# Refining a minibinder against an Aphanomyces C2 NT-type domain-containing protein

The target is a C2 NT-type domain-containing protein from Aphanomyces, or possibly one domain of it.

Target sequence: MWRKADSAVVFDVHVTVHACSNIPHSHGRVFGVWKFTGRRGLSSMERVGKDHNVVWAPPWRISLPSIEFPLTNQVMASQSVRFSIRQEKNNSTNGYTRLGVVVVDLAEYVGGEETSRRFLLDKSRVNCTLHMTIASTQRQGDVLFKRRESNQAPLVSSQCSLWSHDEISRSSRTSSDETVVEETPTTT

Starting binder: MERAWVINVIDMGKYFLLWTITEEEDIFHAKIARKDQKFRVGDEVLIEPNPKPGSKEILKVELLRAAQ

Backbone model:
């Protein structure tokens, strides 16, 4: 009755996994397992492309409603989601190997803007990355709380909002591929 | 017996090959006779791994909770 504001803040969290990149072997399929406290789920199996990437289409969406973040001295405790990414050995009948693991501390992301970034897989023999988007909505608790890394917190959000100026973003692309086409000057 | 979850079920013709992952993220497999196949991806199972060092085979598998 009188201790709920004292004990936690609560968020709904949505994670969308888009792709896994730089996979050492471009054969077979890849899947992921997520785990968060006694909960877990599996992605679809997706084929690795010749470019050594896998893309989930549709994206692999993970919904984590009502996640409590206990407060200790007004600082949110960690709440970590573990993603384990596995790849078929050659063919699916030969089993699976671990590509790597990503552990996401949701306490670094909740309460801010939607963040889309590439996470380096741990325990990987190469620098594979998992491209994910994390969004949250606060459901309970005070609106002010200390983030886990408030003094050292890496900045979260600035890199994702450049799309509003599509001309500028296009001009920064070097499409100097020489297949320059025809912009046939038919008047638009 | 360990808790595990079914990650793939492959039709090998004469049998199904069941792949599972445990809480410790170890992957084990079993051959399932076609008439006994009832497992689906996402099912929670209890497995008895072969205790032989290095083995990834399952000696016994039971359905604990069907995927929802």
């Amino acid at each position: 009755m009188w201790r709920k504001a004292d004990s936690a803040v609560v968020f709904d969290v949505h994670v969308t996994v888009h792709a896994c990149s730089n996979i050492p072997h471009s054969h077979g399929r890849v899947f992921g397992v997520w785990k968060f406290t006694g909960r877990r789920g599996l992605s679809s199996m997706e084929r690795v492309g010749k470019d050594h990437n896998v893309v989930w289409a549709p994206p692999w969406r993970i919904s984590l409603p009502s996640i409590e973040f206990p407060l200790t001295n007004q600082v949110m405790a960690s709440q970590s989601v573990r993603f384990s990414i596995r790849q078929e050995k050659n063919n699916s009948t030969n089993g699976y190997t671990r590509l790597g693991v990503v552990v996401v501390d949701l306490a670094e992301y909740v309460g801010g803007e939607e963040t889309s970034r590439r996470f380096l897989l741990d325990k990987s023999r190469v620098n594979c990355t998992l491209h994910m988007t994390i969004a949250s909505t606060q459901r309970q608790g005070d609106v002010l709380f200390k983030r886990r890394e408030s003094n050292q917190a890496p900045l979260v959000s600035s890199q994702c909002s450049l799309w509003s100026h599509d001309e500028i973003s296009r001009s920064s692309r070097t499409s100097s591929d020489e297949t320059v086409v025809e912009e046939t000057p038919t008047t638009t | 017996m360990e808790r595990a979850w079914v990650i793939n079920v492959i039709d090998m013709g004469k049998y199904f090959l069941l792949w599972t992952i445990t809480e410790e993220e170890d992957i084990f497999h079993a051959k399932i006779a076609r008439k006994d196949q009832k497992f689906r991806v996402g099912d929670e199972v209890l497995i008895e791994p072969n205790p032989k060092p290095g083995s990834k085979e399952i000696l016994k598998v039971e359905l604990l909770r069907a995927a929802q």

All structures and binding effects here are computed predictions, not experimental measurements.

## Around target Leu42 and Tyr96

Round 1. Binder Gly42, on strand 4, only grazes target Leu42. What happens with Gly42Lys?

Result: The design ranks about the same, and the starting binder stays. Lysine rests against target Leu42 and hydrogen-bonds to its backbone, so added contact need not bring a gain.

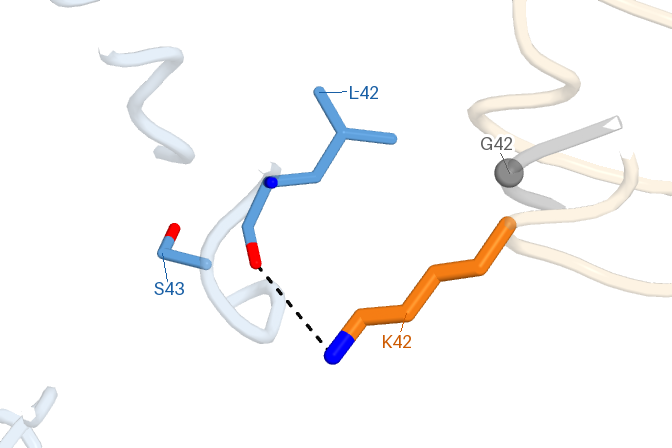
Gly42Lys near target Leu42 and Ser43, with the old side chain gray, the new orange and target residues blue. Throughout, dashed lines are the polar contacts of just the one model drawn; a bond that most other predictions lack is treated as absent in the text.

Round 2. Binder Ile10, on strand 1, touches Ser92 and Thr93 in a target loop. How does Ile10Val/Gly42Lys fare?

Result: It ranks better and becomes the best design so far. Val10 touches only target Ser92, binder Trp19 now reaches Thr93, and Lys42 meets target Leu42. Since lysine alone changed little, the smaller valine probably helps, alone or with it.

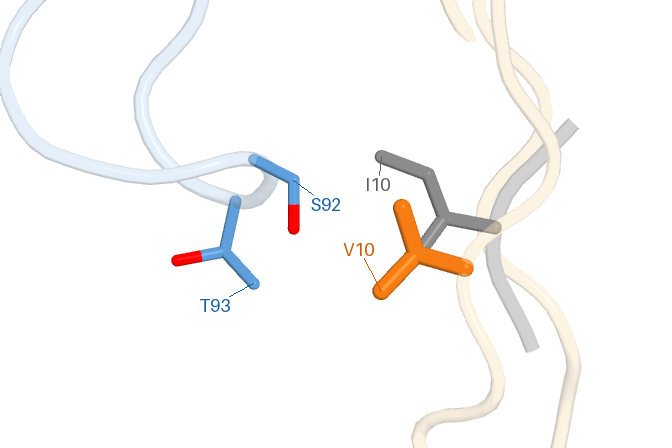
Ile10Val beside target Ser92 and Thr93.

Round 3. Binder Ile7, on strand 1, sits against target Phe31, Leu42 and Tyr96, while Ile21, on strand 2, skims target Phe31, Val33, Leu42 and Arg86. What does Ile7Leu/Ile21Leu do?

Result: It ranks far worse, with no reliable binding arrangement. Isoleucine's branching near the backbone suits strands and may matter at either site.

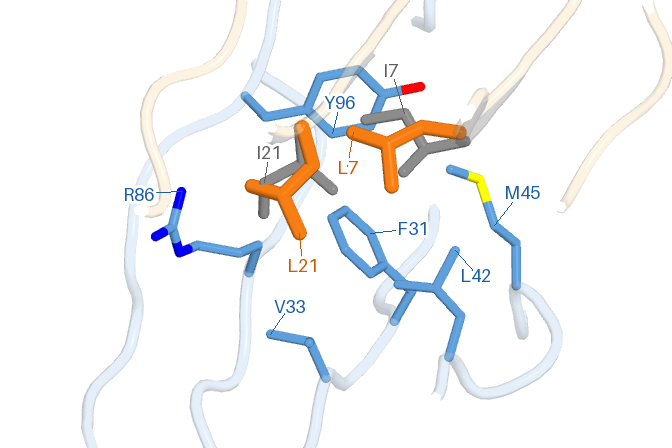
Ile7Leu/Ile21Leu with target Phe31, Val33, Leu42, Met45, Arg86 and Tyr96.

Round 4. Binder Trp19, on strand 2, hydrogen-bonds to target Ser92's backbone and lies along Thr93 through Tyr96. Binder Lys42 touches target Leu42. What about Trp19Tyr/Lys42His?

Result: The pair is predicted to weaken binding. His42 keeps its contact, and Tyr19 hydrogen-bonds to the target backbone at Ser92 and Thr93. However, Tyr19 loses packing against Thr93 and Asn94, and binder Val10 leaves Ser92. Tryptophan's broader ring may cover this loop better.

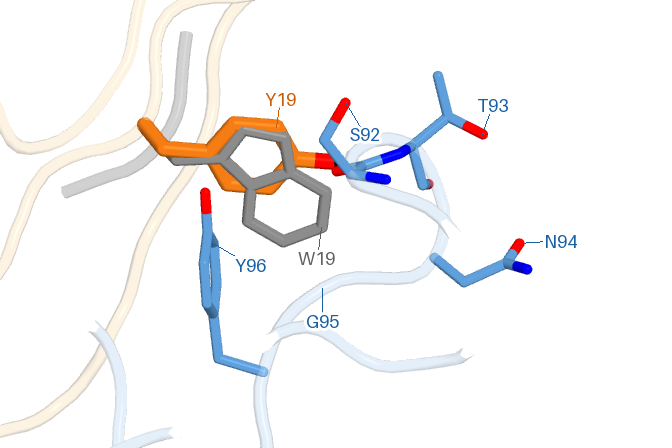
Trp19Tyr with target Ser92, Thr93, Asn94, Gly95 and Tyr96.

## The target's Phe31 patch and its surroundings

Round 5. Binder Ile7 occupies the target's Phe31, Leu42 and Tyr96 patch, whereas Asp43, on binder strand 4, makes no lasting contact. How does Ile7Phe/Asp43Ser compare?

Result: It is computed to be favorable, and both substitutions carry forward. Phe7 touches the same patch, perhaps filling it better, and Ser43 stays unengaged. Binder Glu25 gains a salt bridge to target Lys35, while binder Trp5 and Glu23 lose packing against target Leu42 and Arg40, respectively.

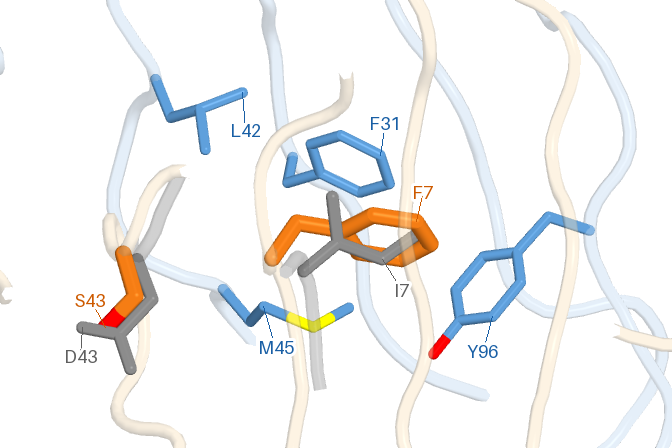
Ile7Phe/Asp43Ser with target Phe31, Leu42, Met45 and Tyr96.

Round 6. Binder Phe7 now covers that patch, and Phe28, on strand 3, has no consistent target partner. What follows from Phe7Ile/Phe28Tyr?

Result: The design ranks worse. Ile7 reaches the same residues and Tyr28 finds no steady contact, so the contacts do not explain the decline.

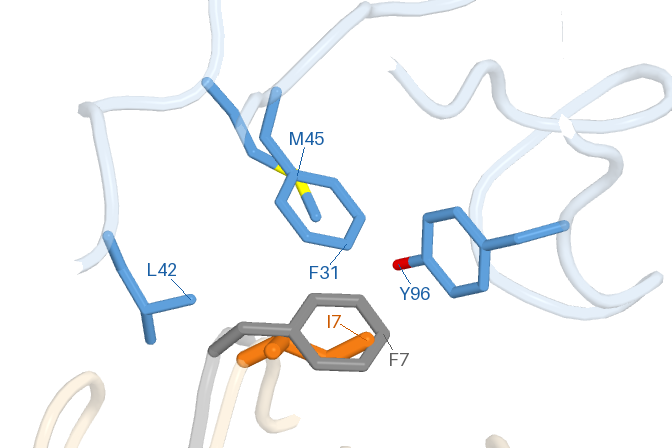
Phe7Ile against target Phe31, Leu42, Met45 and Tyr96.

Round 7. What does Phe7Ile do at that patch on its own?

Result: It is expected to reduce affinity, although Ile7 keeps the same partners and binder Lys42 gains a hydrogen bond to target Leu42's backbone. This isolates the value of phenylalanine, whose ring probably fits the target's aromatic side chains more fully.

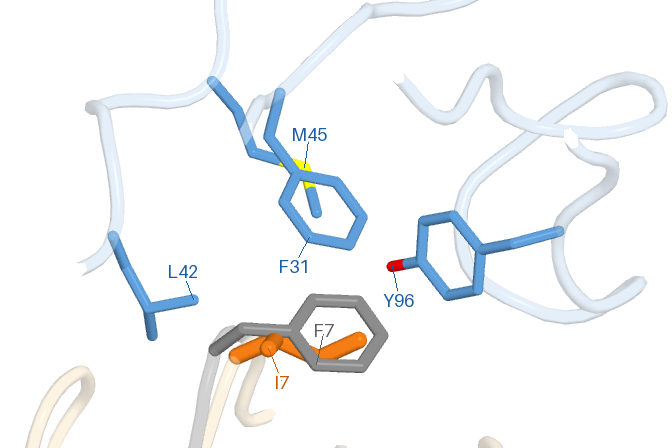
Phe7Ile amid target Phe31, Leu42, Met45 and Tyr96.

Round 8. Beyond Phe7's patch, binder loop residue Met12 touches target Thr93. What is the effect of Phe7Tyr/Met12Phe?

Result: It ranks far worse, and no dependable complex emerges. Burying tyrosine's hydroxyl may be costly, or a rigid ring may not fit at position 12.

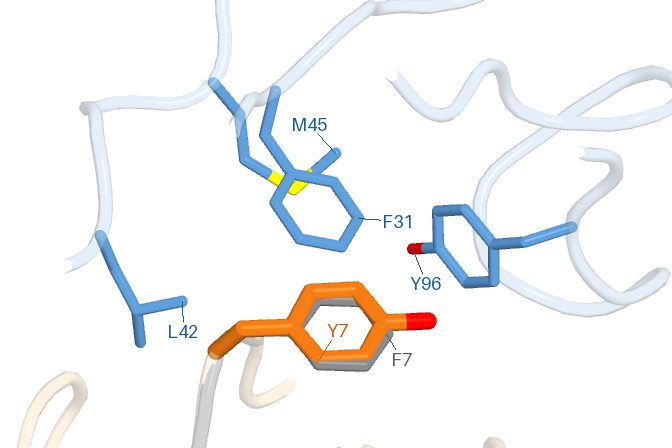
Phe7Tyr laid onto the earlier design's pose, with target Phe31, Leu42, Met45 and Tyr96.

Round 9. With binder Phe7 on the patch and Val10 against target Ser92, how does Phe7Met/Val10Gln perform?

Result: It is computed to be strongly unfavorable, leaving the binder's placement uncertain. Both new side chains are more flexible, and either could loosen the fit.

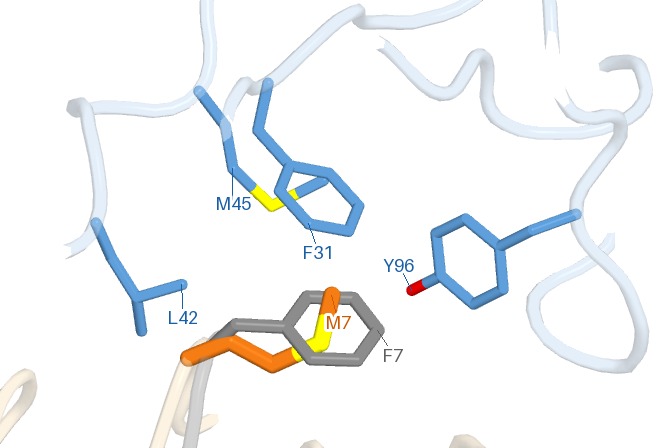
Phe7Met with target Phe31, Leu42, Met45 and Tyr96.

## The target's basic cluster and the neighboring packing

Round 10. Binder Glu25, on strand 3, forms salt bridges with target Lys35, Arg82 and Arg86 and hydrogen-bonds to Ser84. What if it changes along with the patch residue, in Phe7Tyr/Glu25Met?

Result: Binding is predicted to weaken sharply, with no trustworthy pose. Methionine cannot pair with those positive charges, though tyrosine may share the blame.

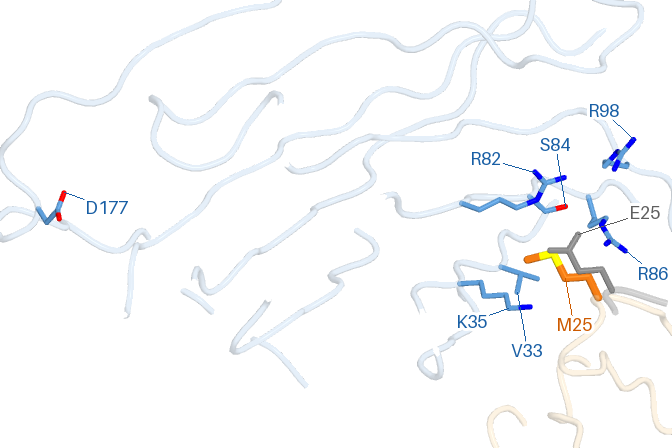
Glu25Met with target Val33, Lys35, Arg82, Ser84, Arg86, Arg98 and Asp177.

Round 11. Binder Leu17, on strand 2, leans on target Thr93. Paired with the same patch substitution, what does Phe7Tyr/Leu17Asp give?

Result: It ranks far worse and cannot be placed reliably. Aspartate may disturb the strand or its packing. Tyr7 is a recurring suspect, but has not been tested alone.

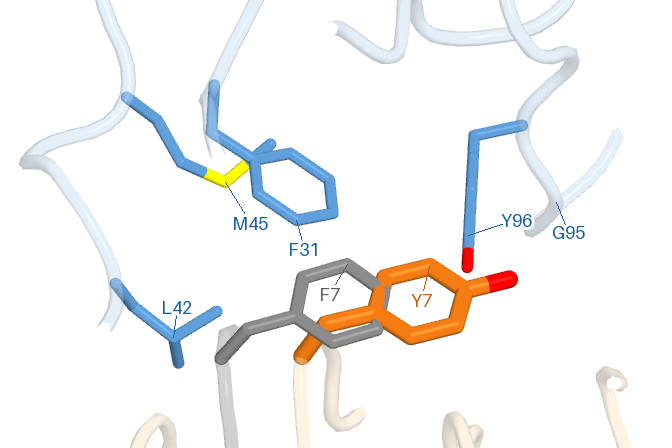
Phe7Tyr with target Phe31, Leu42, Met45, Gly95 and Tyr96.

Round 12. Binder Ile27, on strand 3, contacts target Tyr96, and binder Lys42 contacts target Leu42. Where does Ile27Leu/Lys42Met land?

Result: A large reduction in affinity is expected. Both positions keep their partners, binder Trp5 gains target Leu42, and binder Trp19 loses target Thr93. These small shifts do not readily explain the drop.

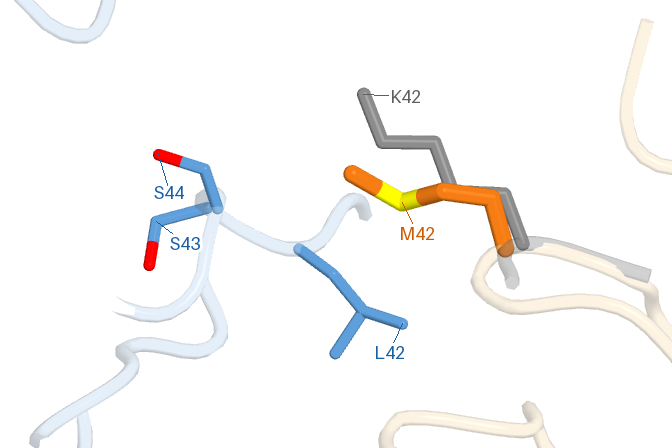
Lys42Met beside target Leu42, Ser43 and Ser44.

Round 13. Binder Phe7 meets the hydrophobic patch and Glu25 the basic cluster. What comes of Phe7Trp/Glu25Gln?

Result: It ranks far worse, without a convincing bound structure. Tryptophan may be too bulky, and glutamine keeps glutamate's shape but lacks its charge. Either could be responsible.

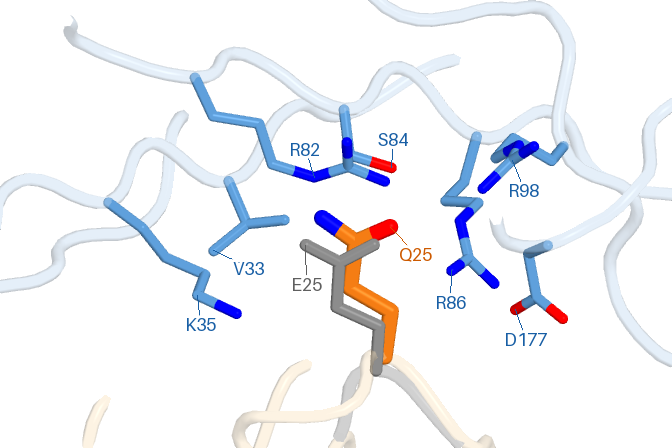
Glu25Gln laid onto the earlier design's pose, with target Val33, Lys35, Arg82, Ser84, Arg86, Arg98 and Asp177.

## Along the binder's first strand

Round 14. Binder Trp5, on strand 1, lies against target Arg40. What does Trp5Leu change?

Result: It is predicted to strengthen binding greatly and becomes the best design so far. Leu5 touches target Arg40 and Leu42. Binder Thr22 gains a backbone hydrogen bond to Arg40, and binder Glu23 packs against that arginine. Binder Glu25 gains packing against target Arg82 but loses its Lys35 salt bridge. The smaller side chain probably lets the neighboring strands settle together.

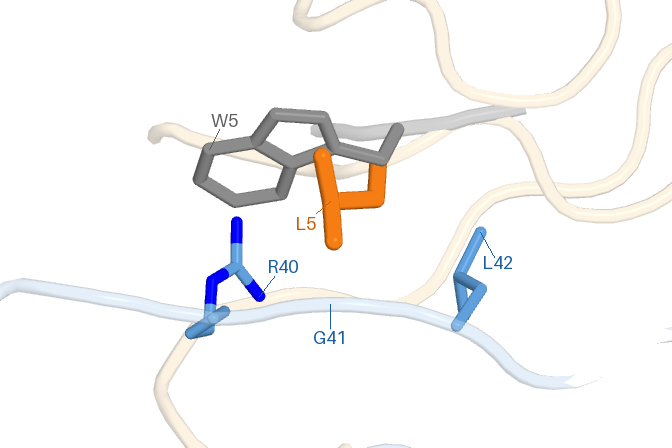
Trp5Leu beside target Arg40, Gly41 and Leu42.

Round 15. Binder loop residue Glu23 touches target Arg40 and makes a backbone hydrogen bond to Lys35, while Phe7 holds the patch. How does Phe7Leu/Glu23Arg fare?

Result: It is computed to be highly unfavorable. Leu7 trades target Leu42 for Met45. Arg23 adds a hydrogen bond to target Gly38's backbone but brings positive charge near Arg40. Repulsion, altered packing or both may be at work.

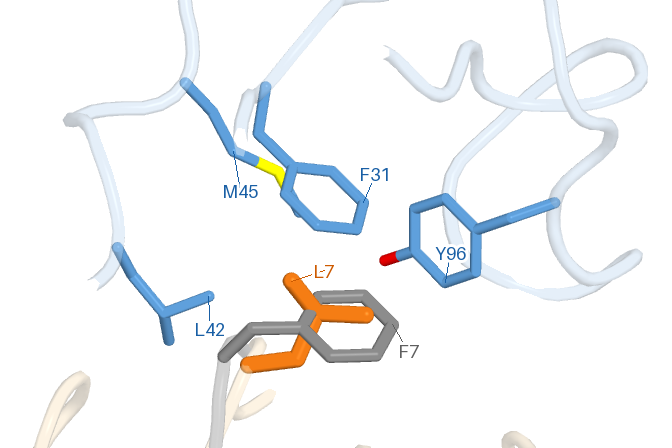
Phe7Leu with target Phe31, Leu42, Met45 and Tyr96.

Round 16. Binder Phe7 on the patch and Trp19 along the target's Ser92 loop both touch target Tyr96. What happens with Phe7Ile/Trp19Gln?

Result: The design ranks far worse. Ile7 retains only target Phe31, and binder Val10 leaves Ser92. Gln19 hydrogen-bonds to target Tyr96 and Ser92's backbone, but apparently cannot make up for the two lost aromatic side chains.

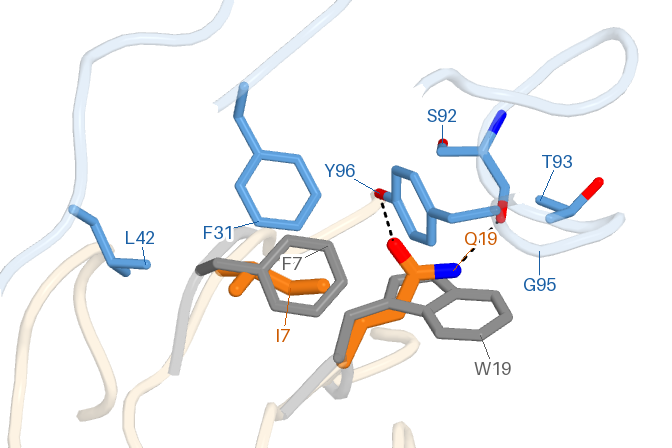
Phe7Ile/Trp19Gln with target Phe31, Leu42, Ser92, Thr93, Gly95 and Tyr96.

Round 17. Binder Asn8, on strand 1, touches target Met45 and hydrogen-bonds to Tyr96. What does Asn8Val do?

Result: Affinity is expected to fall steeply, and the pose becomes uncertain. Valine's side chain cannot form that hydrogen bond, which may help position the binder.

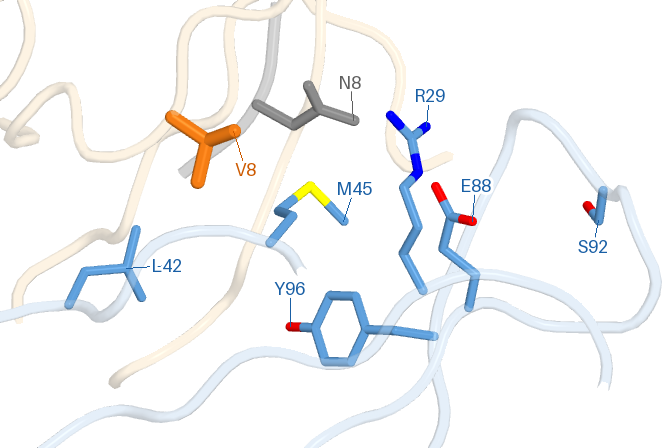
Asn8Val with target Arg29, Leu42, Met45, Glu88, Ser92 and Tyr96.

Round 18. Binder Leu5 nestles against target Arg40 and Leu42. How does Leu5His compare?

Result: It ranks far worse, with no reliable placement. A polar ring probably matches target Leu42 and the hydrocarbon stem of Arg40 poorly.

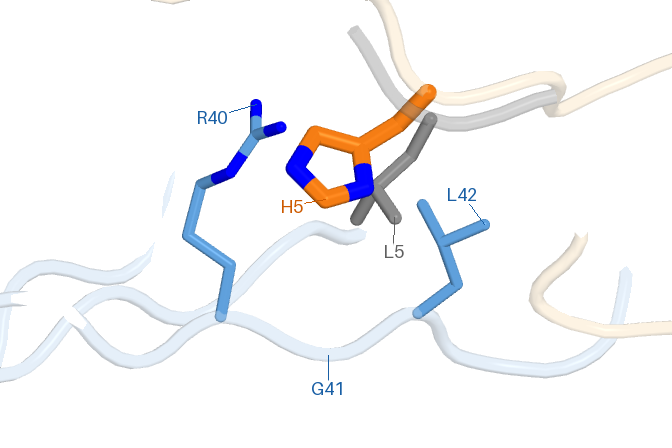
Leu5His laid onto the earlier design's pose, with target Arg40, Gly41 and Leu42.

## The whole interface

The overall best design, from round 14, carries Trp5Leu/Ile7Phe/Ile10Val/Gly42Lys/Asp43Ser. It ranks far better than the start, and its interface is predicted with confidence.

Final binder: MERALVFNVVDMGKYFLLWTITEEEDIFHAKIARKDQKFRVKSEVLIEPNPKPGSKEILKVELLRAAQ

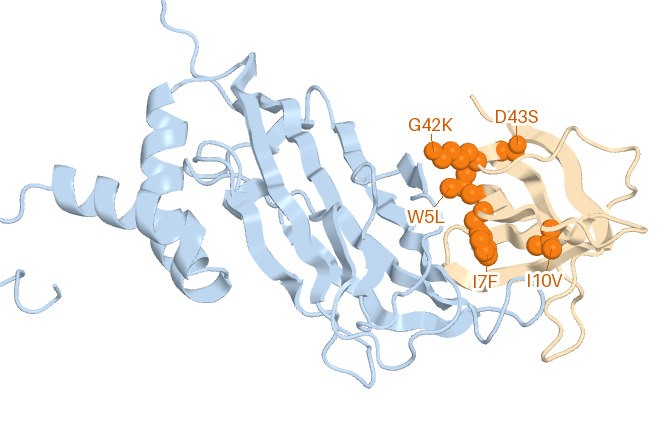
The final complex, with the target pale blue, the binder pale orange and side chains that differ from the start as orange spheres.

The predictions favor a binder whose first strand presents Leu5 to target Arg40 and Leu42, Phe7 to the Phe31, Leu42 and Tyr96 patch, and a hydrogen-bonding Asn8 to Tyr96. Single substitutions support each choice, arguing against tryptophan or histidine at position 5, isoleucine at 7 and valine at 8.

Less directly, paired substitutions favor a small Val10 and broad Trp19 against the target's Ser92 loop, a negative Glu25 among the target's arginines, and isoleucines at binder positions 21 and 27. They caution against other replacements for Phe7, positive charge beside target Arg40, and trading hydrophobic packing for extra hydrogen bonds.